Substitutions in a nanobody against a Toprim domain-containing protein

The target was a Toprim domain-containing protein from Acidobacteriota, possibly a single domain of it.

Target sequence: MLCATSGSKGGLYAWEQVQQCSEVILVEGLFDYAVLWQAGFRHLTCSLGAHLNTYQFRQLCDRPRTVFLTFDVDANGSGQQASQQLAQRLRAQGIAARRVLLPEGHDPNSFFVHGGDAGQFQALLGVAQP

Starting nanobody, numbered sequentially along the chain: QVQLVESGGGSVQAGGSLRLSCAASGQTSSIDWMGWFRQAPGKEREGVAALLWSDGSTYYADSVKGRFTVSLDNAKNTVYLQMNSLKPEDTALYYCAAFAYPTDGENPGEPYLYWGQGTQVTVSA

Here is the predicted structure of the unmutated complex.
């Protein structure tokens, strides 16, 4: 029997679940993945770190899609800069990269802790910036 | 199906330690990762620590890094959270979670996020 998820070593988490999707939400860590899963979002993967390796990047580029970059923003801005750089790289490969800007610099995990809900997150996907 | 039972919660003074346990049962071979979340009054759950079952990689929230350690006893299908140097802001209901792919038969199942009932941790000043 095939495993429901085979997440290859070094690849995006649970990639097989979303590889055929035209829209994918990309978060940084397992906590962000879990809280969005709990909130009902299914087109979901995570890099398990702040930066994508070459294999993960190629996974995102294996077919046309929209990628919603939902990365942590830290106080020094390095997460925001990394997200902008990744969006530019993806766009160069024909991928529609959109950056999800959570209020008050939250990541998905802290967003829900501070009163966010699924409807608010869905709305943020709708206005995510190129 | 996967069932999770937490234990080890309690009250301690600031600076103290507690060890939480989460025993998994049922289709435990379908578990991909397990972790700990906590919920303080009036807030939603937040991730605290997680362990990827396949390679033992661990992940921590910044607020607990260096103080908490997550570990796995494969023989018992049990994940532990060692909590040291506890602070009043660590007061919360702590939930064990497991992300798994259980089956109804021979086919791979859909993924599910399973939760335990929670165990209370109270840290007094």
């Amino acid at each position: 029997m095939l495993c429901a998820t085979s997440g290859s070593k070094g690849g995006l988490y649970a990639w097989e679940q979303v590889q055929q999707c035209s829209e994918v939400i990309l978060v940084e860590g397992l906590f962000d993945y879990a809280v969005l899963w709990q909130a009902g979002f299914r087109h979901l993967t995570c890099s398990l770190g702040a930066h994508l390796n070459t294999y993960q990047f190629r996974q995102l580029c294996d077919r046309p899609r929209t990628v919603f970059l939902t990365f942590d923003v830290d106080a020094n801005g390095s997460g925001q800069q990394a997200s902008q750089q990744l969006a530019q790289r993806l766009r160069a490969q024909g991928i529609a990269a959109r950056r999800v800007l959570l209020p008050e610099g939250h990541d998905p995990n802290s967003f829900f802790v501070h009163g966010g809900d699924a409807g608010q997150f869905q709305a943020l996907l709708g206005v995510a910036q190129p | 199906q996967v069932q999770l039972v937490e234990s080890g919660g309690g009250s301690v003074q600031a600076g103290g330690s507690l060890r939480l346990s989460c025993a998994a049962s049922g289709q435990t071979s379908s578990i991909d990762w397990m972790g700990w979340f906590r919920q303080a009054p009036g807030k939603e759950r937040e991730g605290v620590a997680a362990l990827l079952w396949s390679d033992g990689s661990t992940y921590y929230a910044d607020s607990v890094k260096g103080r908490f350690t997550v570990s796995l006893d494969n023989a018992k299908n049990t994940v532990y959270l060692q909590m040291n140097s506890l602070k009043p802001e660590d007061t919360a209901l702590y939930y064990c979670a497991a992300f798994a792919y259980p089956t109804d038969g021979e086919n791979p199942g859909e993924p599910y996020l399973y939760w335990g009932q929670g165990t209370q941790v109270t840290v007094s000043a």

Every structure and binding outcome below came from computation rather than experiment.

Round 1 combined D32I in CDR1 with L113H in CDR3. The binder's Asp32 had hydrogen-bonded to and rested against target Tyr13, while Leu113 lay against target Ala34 and Trp37. Predicted affinity worsened greatly. The variant could not be placed on the target with confidence, so its contacts were unknown. Losing a hydrogen bond or putting a polar ring on a hydrophobic patch could each have been responsible. The starting design remained the parent.

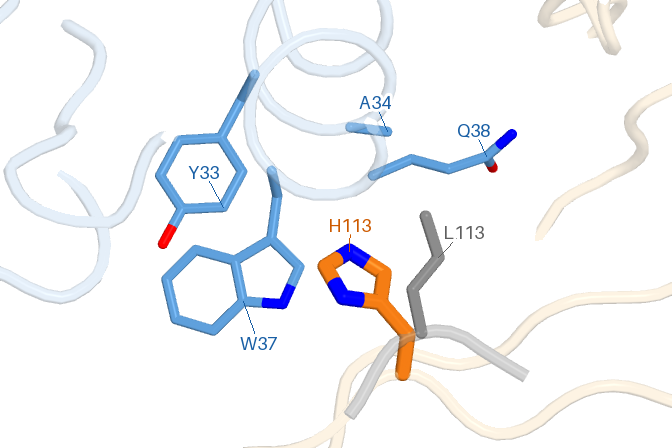
L113H beside target Tyr33, Ala34, Trp37 and Gln38, with the old side chain gray, the new one orange and target residues blue. The close-ups each come from a single predicted structure, whose polar contacts are dashed; the text goes by what most predictions agree on, which may be fewer bonds.

Round 2 made P111L in CDR3, where the proline had touched target Gln17 and Trp37. Computed binding after the substitution improved. Leucine packed against target Tyr33 and Trp37, and the binder's Phe99 traded target Tyr13 for Ala34. The longer hydrophobic side chain probably fitted the two aromatic rings better than proline had. P111L was carried forward.

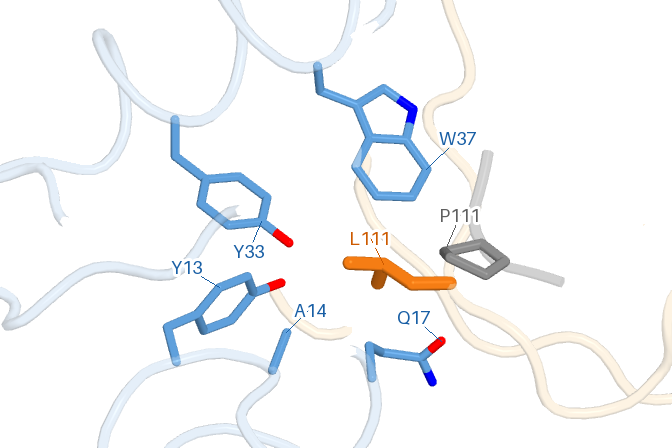
P111L with target Gln17, Tyr33 and Trp37.

Round 3 introduced Y101R, also in CDR3. In the parent, Tyr101 hydrogen-bonded to target Ser6. The variant was predicted to bind better. Arginine formed a salt bridge with target Glu16 instead, suggesting that a long, positively charged side chain gained more from this acidic helix residue than tyrosine had from the serine. This variant became the parent.

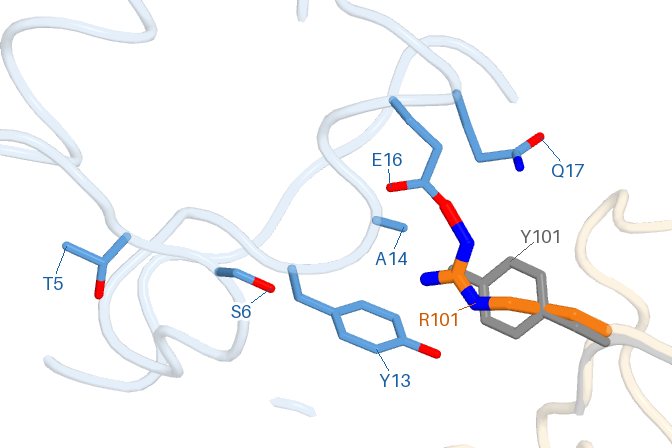
Y101R with target Ser6, Glu16 and Gln17.

Round 4 paired F99M and Y112G in CDR3. Phe99 had packed against target Tyr33, Ala34 and Trp37, whereas Tyr112 had no consistent contact. The modelled consequence was improved binding. Methionine kept Tyr33 and Trp37, and glycine only grazed Trp37. The binder's Leu113 picked up target Ala34 and Gln38, and its Arg45 gained a backbone hydrogen bond to target Asn109, though its Trp115 stopped packing against Gln38. A flexible methionine and a less bulky loop may have let the binder settle closer, but their contributions could not be separated. Both were kept.

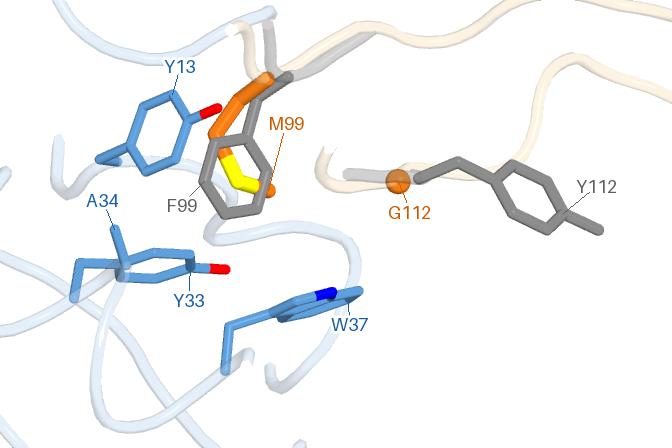
F99M and Y112G with target Tyr33, Ala34 and Trp37.

Round 5 considered Y59N in CDR2, replacing a tyrosine that leaned on target Leu30. This worsened predicted binding. Asparagine only brushed target Leu30 and Phe31, and the binder's Arg45 lost its hydrogen bond. A short polar amide was probably poor cover for this hydrophobic surface. Tyr59 stayed.

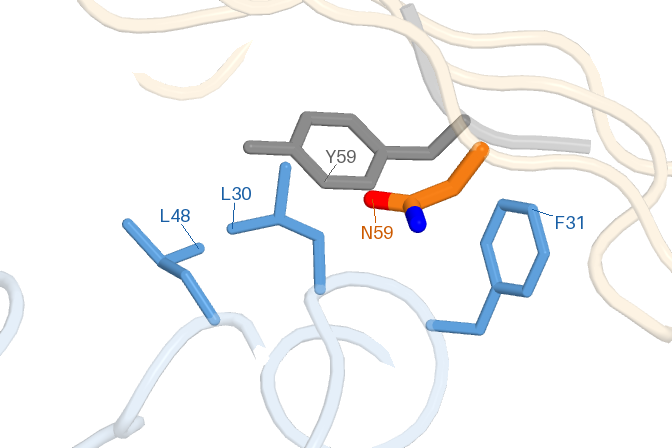
Y59N with target Leu30, Phe31 and Leu48.

Round 6 was R101A, at the binder arginine that paired with target Glu16. Expected affinity fell. Alanine made no lasting contact, and the Arg45 hydrogen bond disappeared, although the binder's Trp115 again packed against target Gln38. Together with round 3, this pointed to the salt bridge as the useful feature here. The parent kept Arg101.

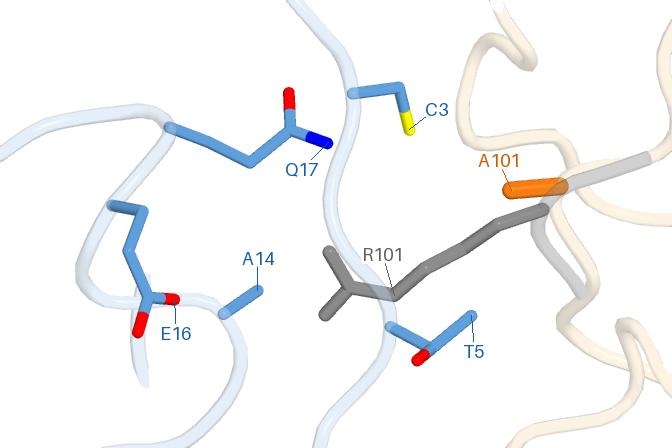
R101A with target Glu16 and Gln17.

Round 7 joined D32L and L111M. Asp32 had its hydrogen bond and packing with target Tyr13, and Leu111 by now touched target Gln17, Tyr33 and Trp37. Modelled binding after the pair was much reduced. Leu32 scarcely reached Tyr13 and the Arg45 hydrogen bond was lost, while Met111 kept all of leucine's partners and added target Ala14. The contacts made position 32 the likelier cause, though this round could not establish that. Neither substitution was kept.

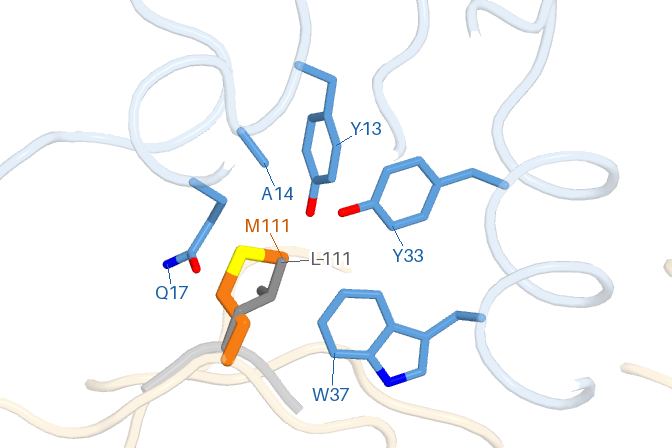
L111M with target Ala14, Gln17, Tyr33 and Trp37.

Round 8 made D32G alone, removing the side chain that engaged target Tyr13. The variant was predicted to bind far worse. Glycine made only glancing contact with target Ser6, and the Arg45 hydrogen bond was again absent. The binder's Met99 reached Tyr13, evidently without compensating. This isolated Asp32 as important, probably through its hydrogen bond, although glycine may also have loosened CDR1. The parent was unchanged.

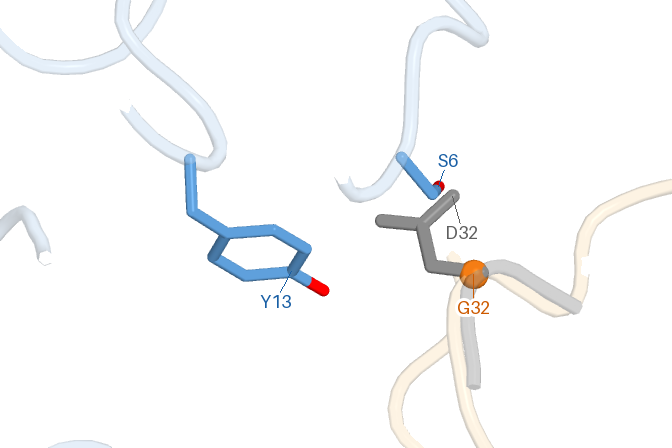
D32G with target Ser6 and Tyr13.

Round 9 turned to A50F in CDR2, where the small alanine sat against target Phe31. The computed result was a large loss of binding. Phenylalanine touched both Leu30 and Phe31 of the target, while the binder's Leu113 lost target Gln38. The ring probably crowded a close-fitting spot and disturbed the packing elsewhere. Ala50 was retained.

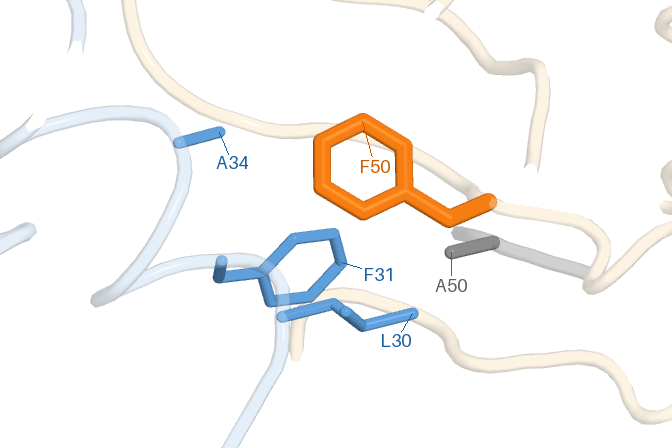
A50F with target Leu30, Phe31 and Ala34.

Round 10 considered W33A in CDR1. The binder's Trp33 had hydrogen-bonded to target Tyr13 and packed against Tyr13, Leu30 and Ala34. Predicted binding dropped sharply. Alanine hardly touched Leu30, and the binder shifted on the target. Its Phe37 and Met99 moved onto Leu30, and Met99 exchanged target Trp37 for Tyr13. Its Tyr59 left Leu30, and the Arg45 hydrogen bond was lost. The large indole ring appeared to anchor the whole pose, and it stayed in the parent.

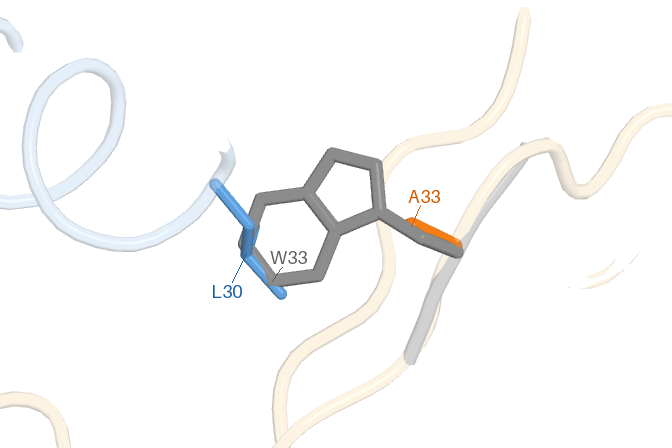
W33A near target Leu30, with the old binder laid onto the new pose.

Round 11 was L52F in CDR2, where leucine had only skimmed target Leu30 and Leu48. Computed affinity worsened. Phenylalanine packed against both and against target Tyr13, but the binder's Tyr59 lost Leu30. The rigid ring may have displaced a useful neighbour, offsetting its own added contacts. Leu52 remained.

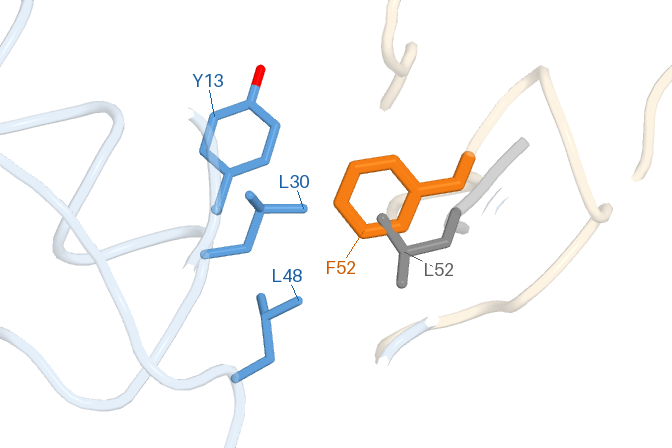
L52F with target Tyr13, Leu30 and Leu48.

Round 12 combined W33F with S54F in CDR2. Trp33 had engaged target Tyr13, Leu30 and Ala34, and Ser54 had just grazed target Ser8. Binding after the two substitutions was predicted to be reduced. Phe33 still packed against Tyr13 and Leu30 but lost Ala34 and the hydrogen bond, having no ring NH to donate. Phe54 lay against Ser8, and the Arg45 hydrogen bond went. The missing indole was a plausible cause, but Phe54 could have contributed. Both were dropped.

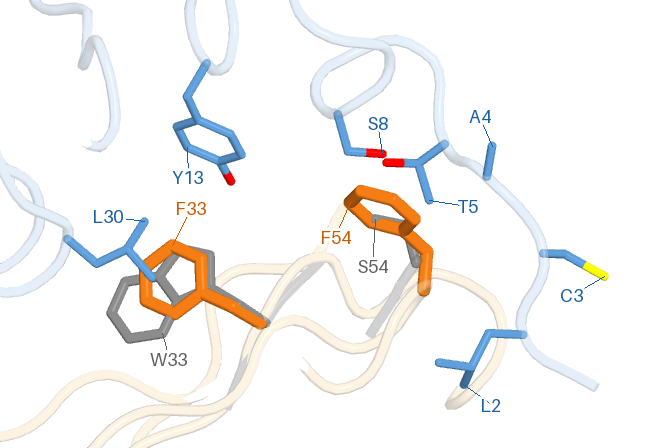
W33F and S54F with target Ser8, Tyr13 and Leu30.

Round 13 paired A50V with R101L. Ala50 had sat against target Phe31, and Arg101 had formed the salt bridge to target Glu16. The variant bound far worse in the prediction. Valine still touched Phe31, leucine barely met target Gln17, and the binder's Tyr59 lost target Leu30. The missing salt bridge and added bulk at position 50 echoed rounds 6 and 9, but their shares were unknown. The parent stood.

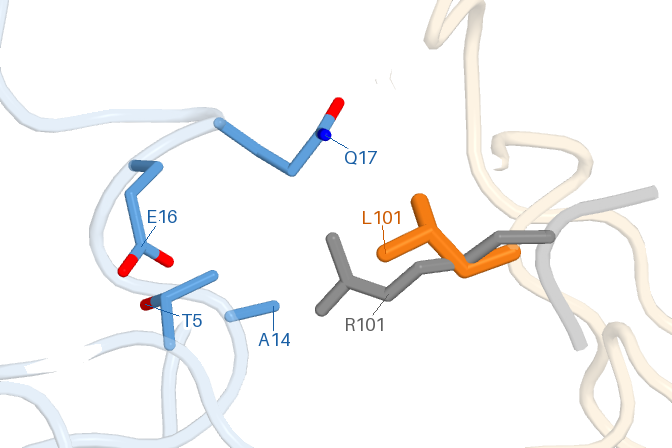
R101L with target Glu16 and Gln17.

Round 14 made L52M, at the binder leucine lightly touching target Leu30 and Leu48. In the model, binding held about level. Methionine packed more fully against both without displacing the binder's Tyr59. Its flexibility probably let it fit where phenylalanine had been disruptive, but the extra contact brought no clear gain, and it was not adopted.

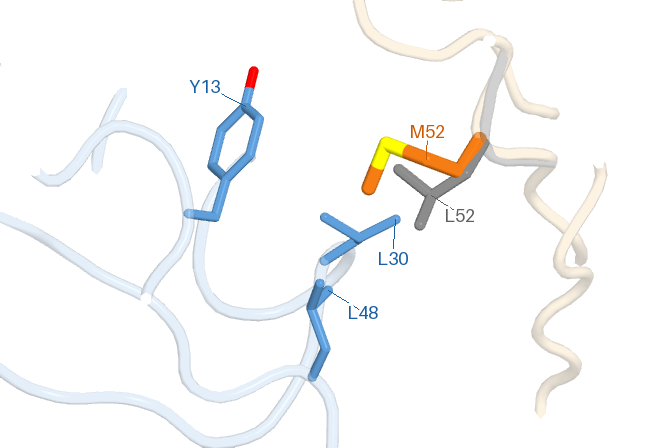
L52M with target Tyr13, Leu30 and Leu48.

Round 15 considered Y59V, replacing the binder's ring against target Leu30. This weakened expected binding. Valine touched target Phe31 instead. Since polar asparagine and hydrophobic valine had both fallen short, tyrosine's reach and broad surface seemed to matter more than hydrophobicity alone. Tyr59 was kept.

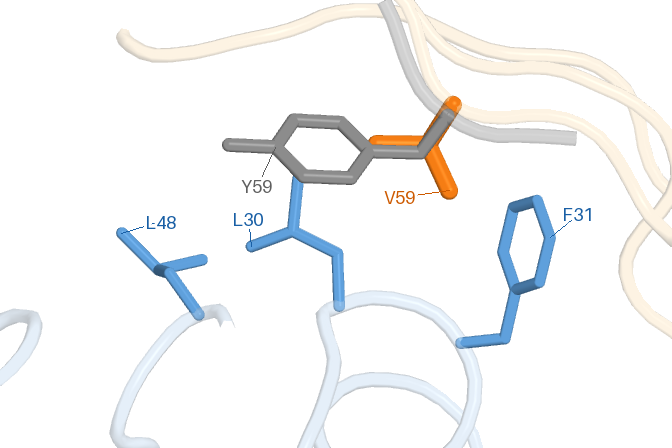
Y59V with target Leu30 and Phe31.

Round 16 was L111N, at the binder leucine lying against target Gln17, Tyr33 and Trp37. Predicted affinity declined. Asparagine kept only Trp37. It resembles leucine in shape but is polar, so this largely aromatic patch probably preferred a nonpolar partner. Leu111 stayed.

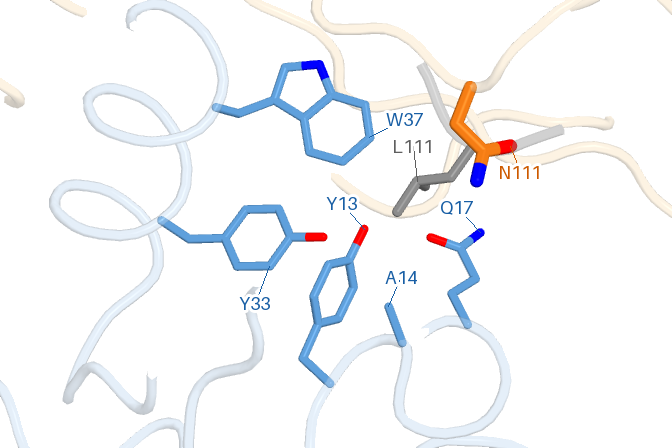
L111N with target Gln17, Tyr33 and Trp37.

Round 17 made S54H, where the binder's serine had only brushed target Ser8. Computed binding after the substitution was essentially unchanged. Histidine found no stable contact, suggesting that this position lay at the edge of the interface. The parent was retained.

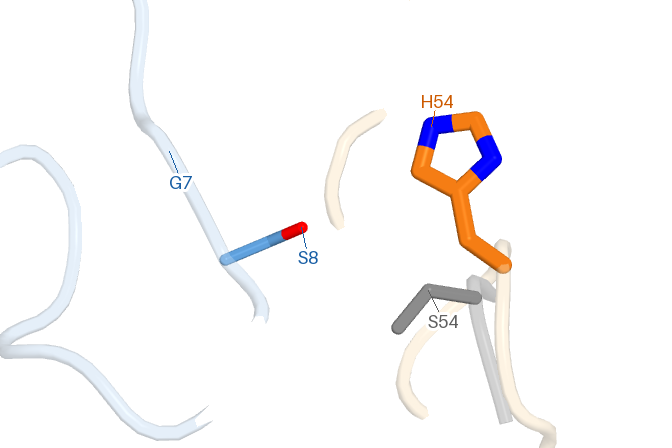
S54H near target Gly7 and Ser8.

The best design overall came from round 4. It carried F99M, Y101R, P111L and Y112G, all in CDR3, and was predicted to bind far better than the start, with a confidently modelled interface.

Final sequence: QVQLVESGGGSVQAGGSLRLSCAASGQTSSIDWMGWFRQAPGKEREGVAALLWSDGSTYYADSVKGRFTVSLDNAKNTVYLQMNSLKPEDTALYYCAAMARPTDGENPGELGLYWGQGTQVTVSA

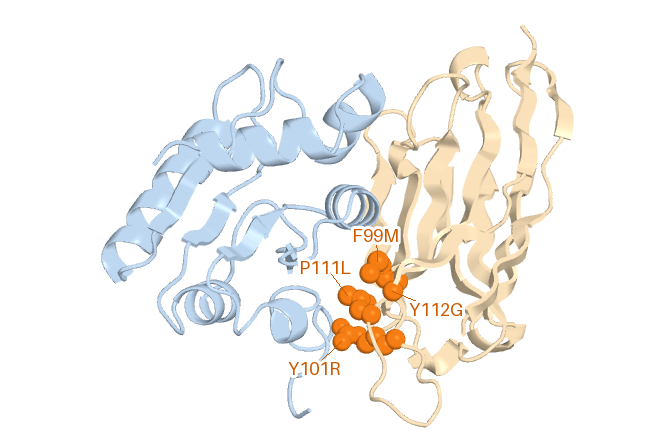
The whole final complex, with the target pale blue, the binder pale orange and the side chains that differ from the start as orange spheres.

Overall, the predictions favored a binder that covered the target's helical surface from Leu30 to Gln38, with polar contacts around it. Target Tyr13 was best served by the binder's Asp32 and Trp33, both hydrogen-bonding to it, with the tryptophan also covering Leu30 and Ala34. Target Tyr33 and Trp37 favored aliphatic side chains, Leu111 and Met99, although the latter was only tested together with Gly112. Target Glu16 favored the long, positive Arg101. Target Leu30 and Phe31 suited a large ring at binder position 59 and a small residue at 50.

The binder's Leu113 added packing on target Ala34, Trp37 and Gln38. Its framework contributed Phe37 against target Phe31 and Ala34, a Trp115 hydrogen bond to Gln38, and contacts from residues 43 to 47 with target Asn109, Phe112 and Val113. None of these positions was varied alone.

The predictions disfavored removing Asp32, Trp33 or the salt bridge, shortening Tyr59, putting a polar amide at 111, and placing phenylalanine at 50 or 52. Methionine at 52 and histidine at 54 were tolerated without benefit, and added contact by itself was no reliable guide to better predicted binding.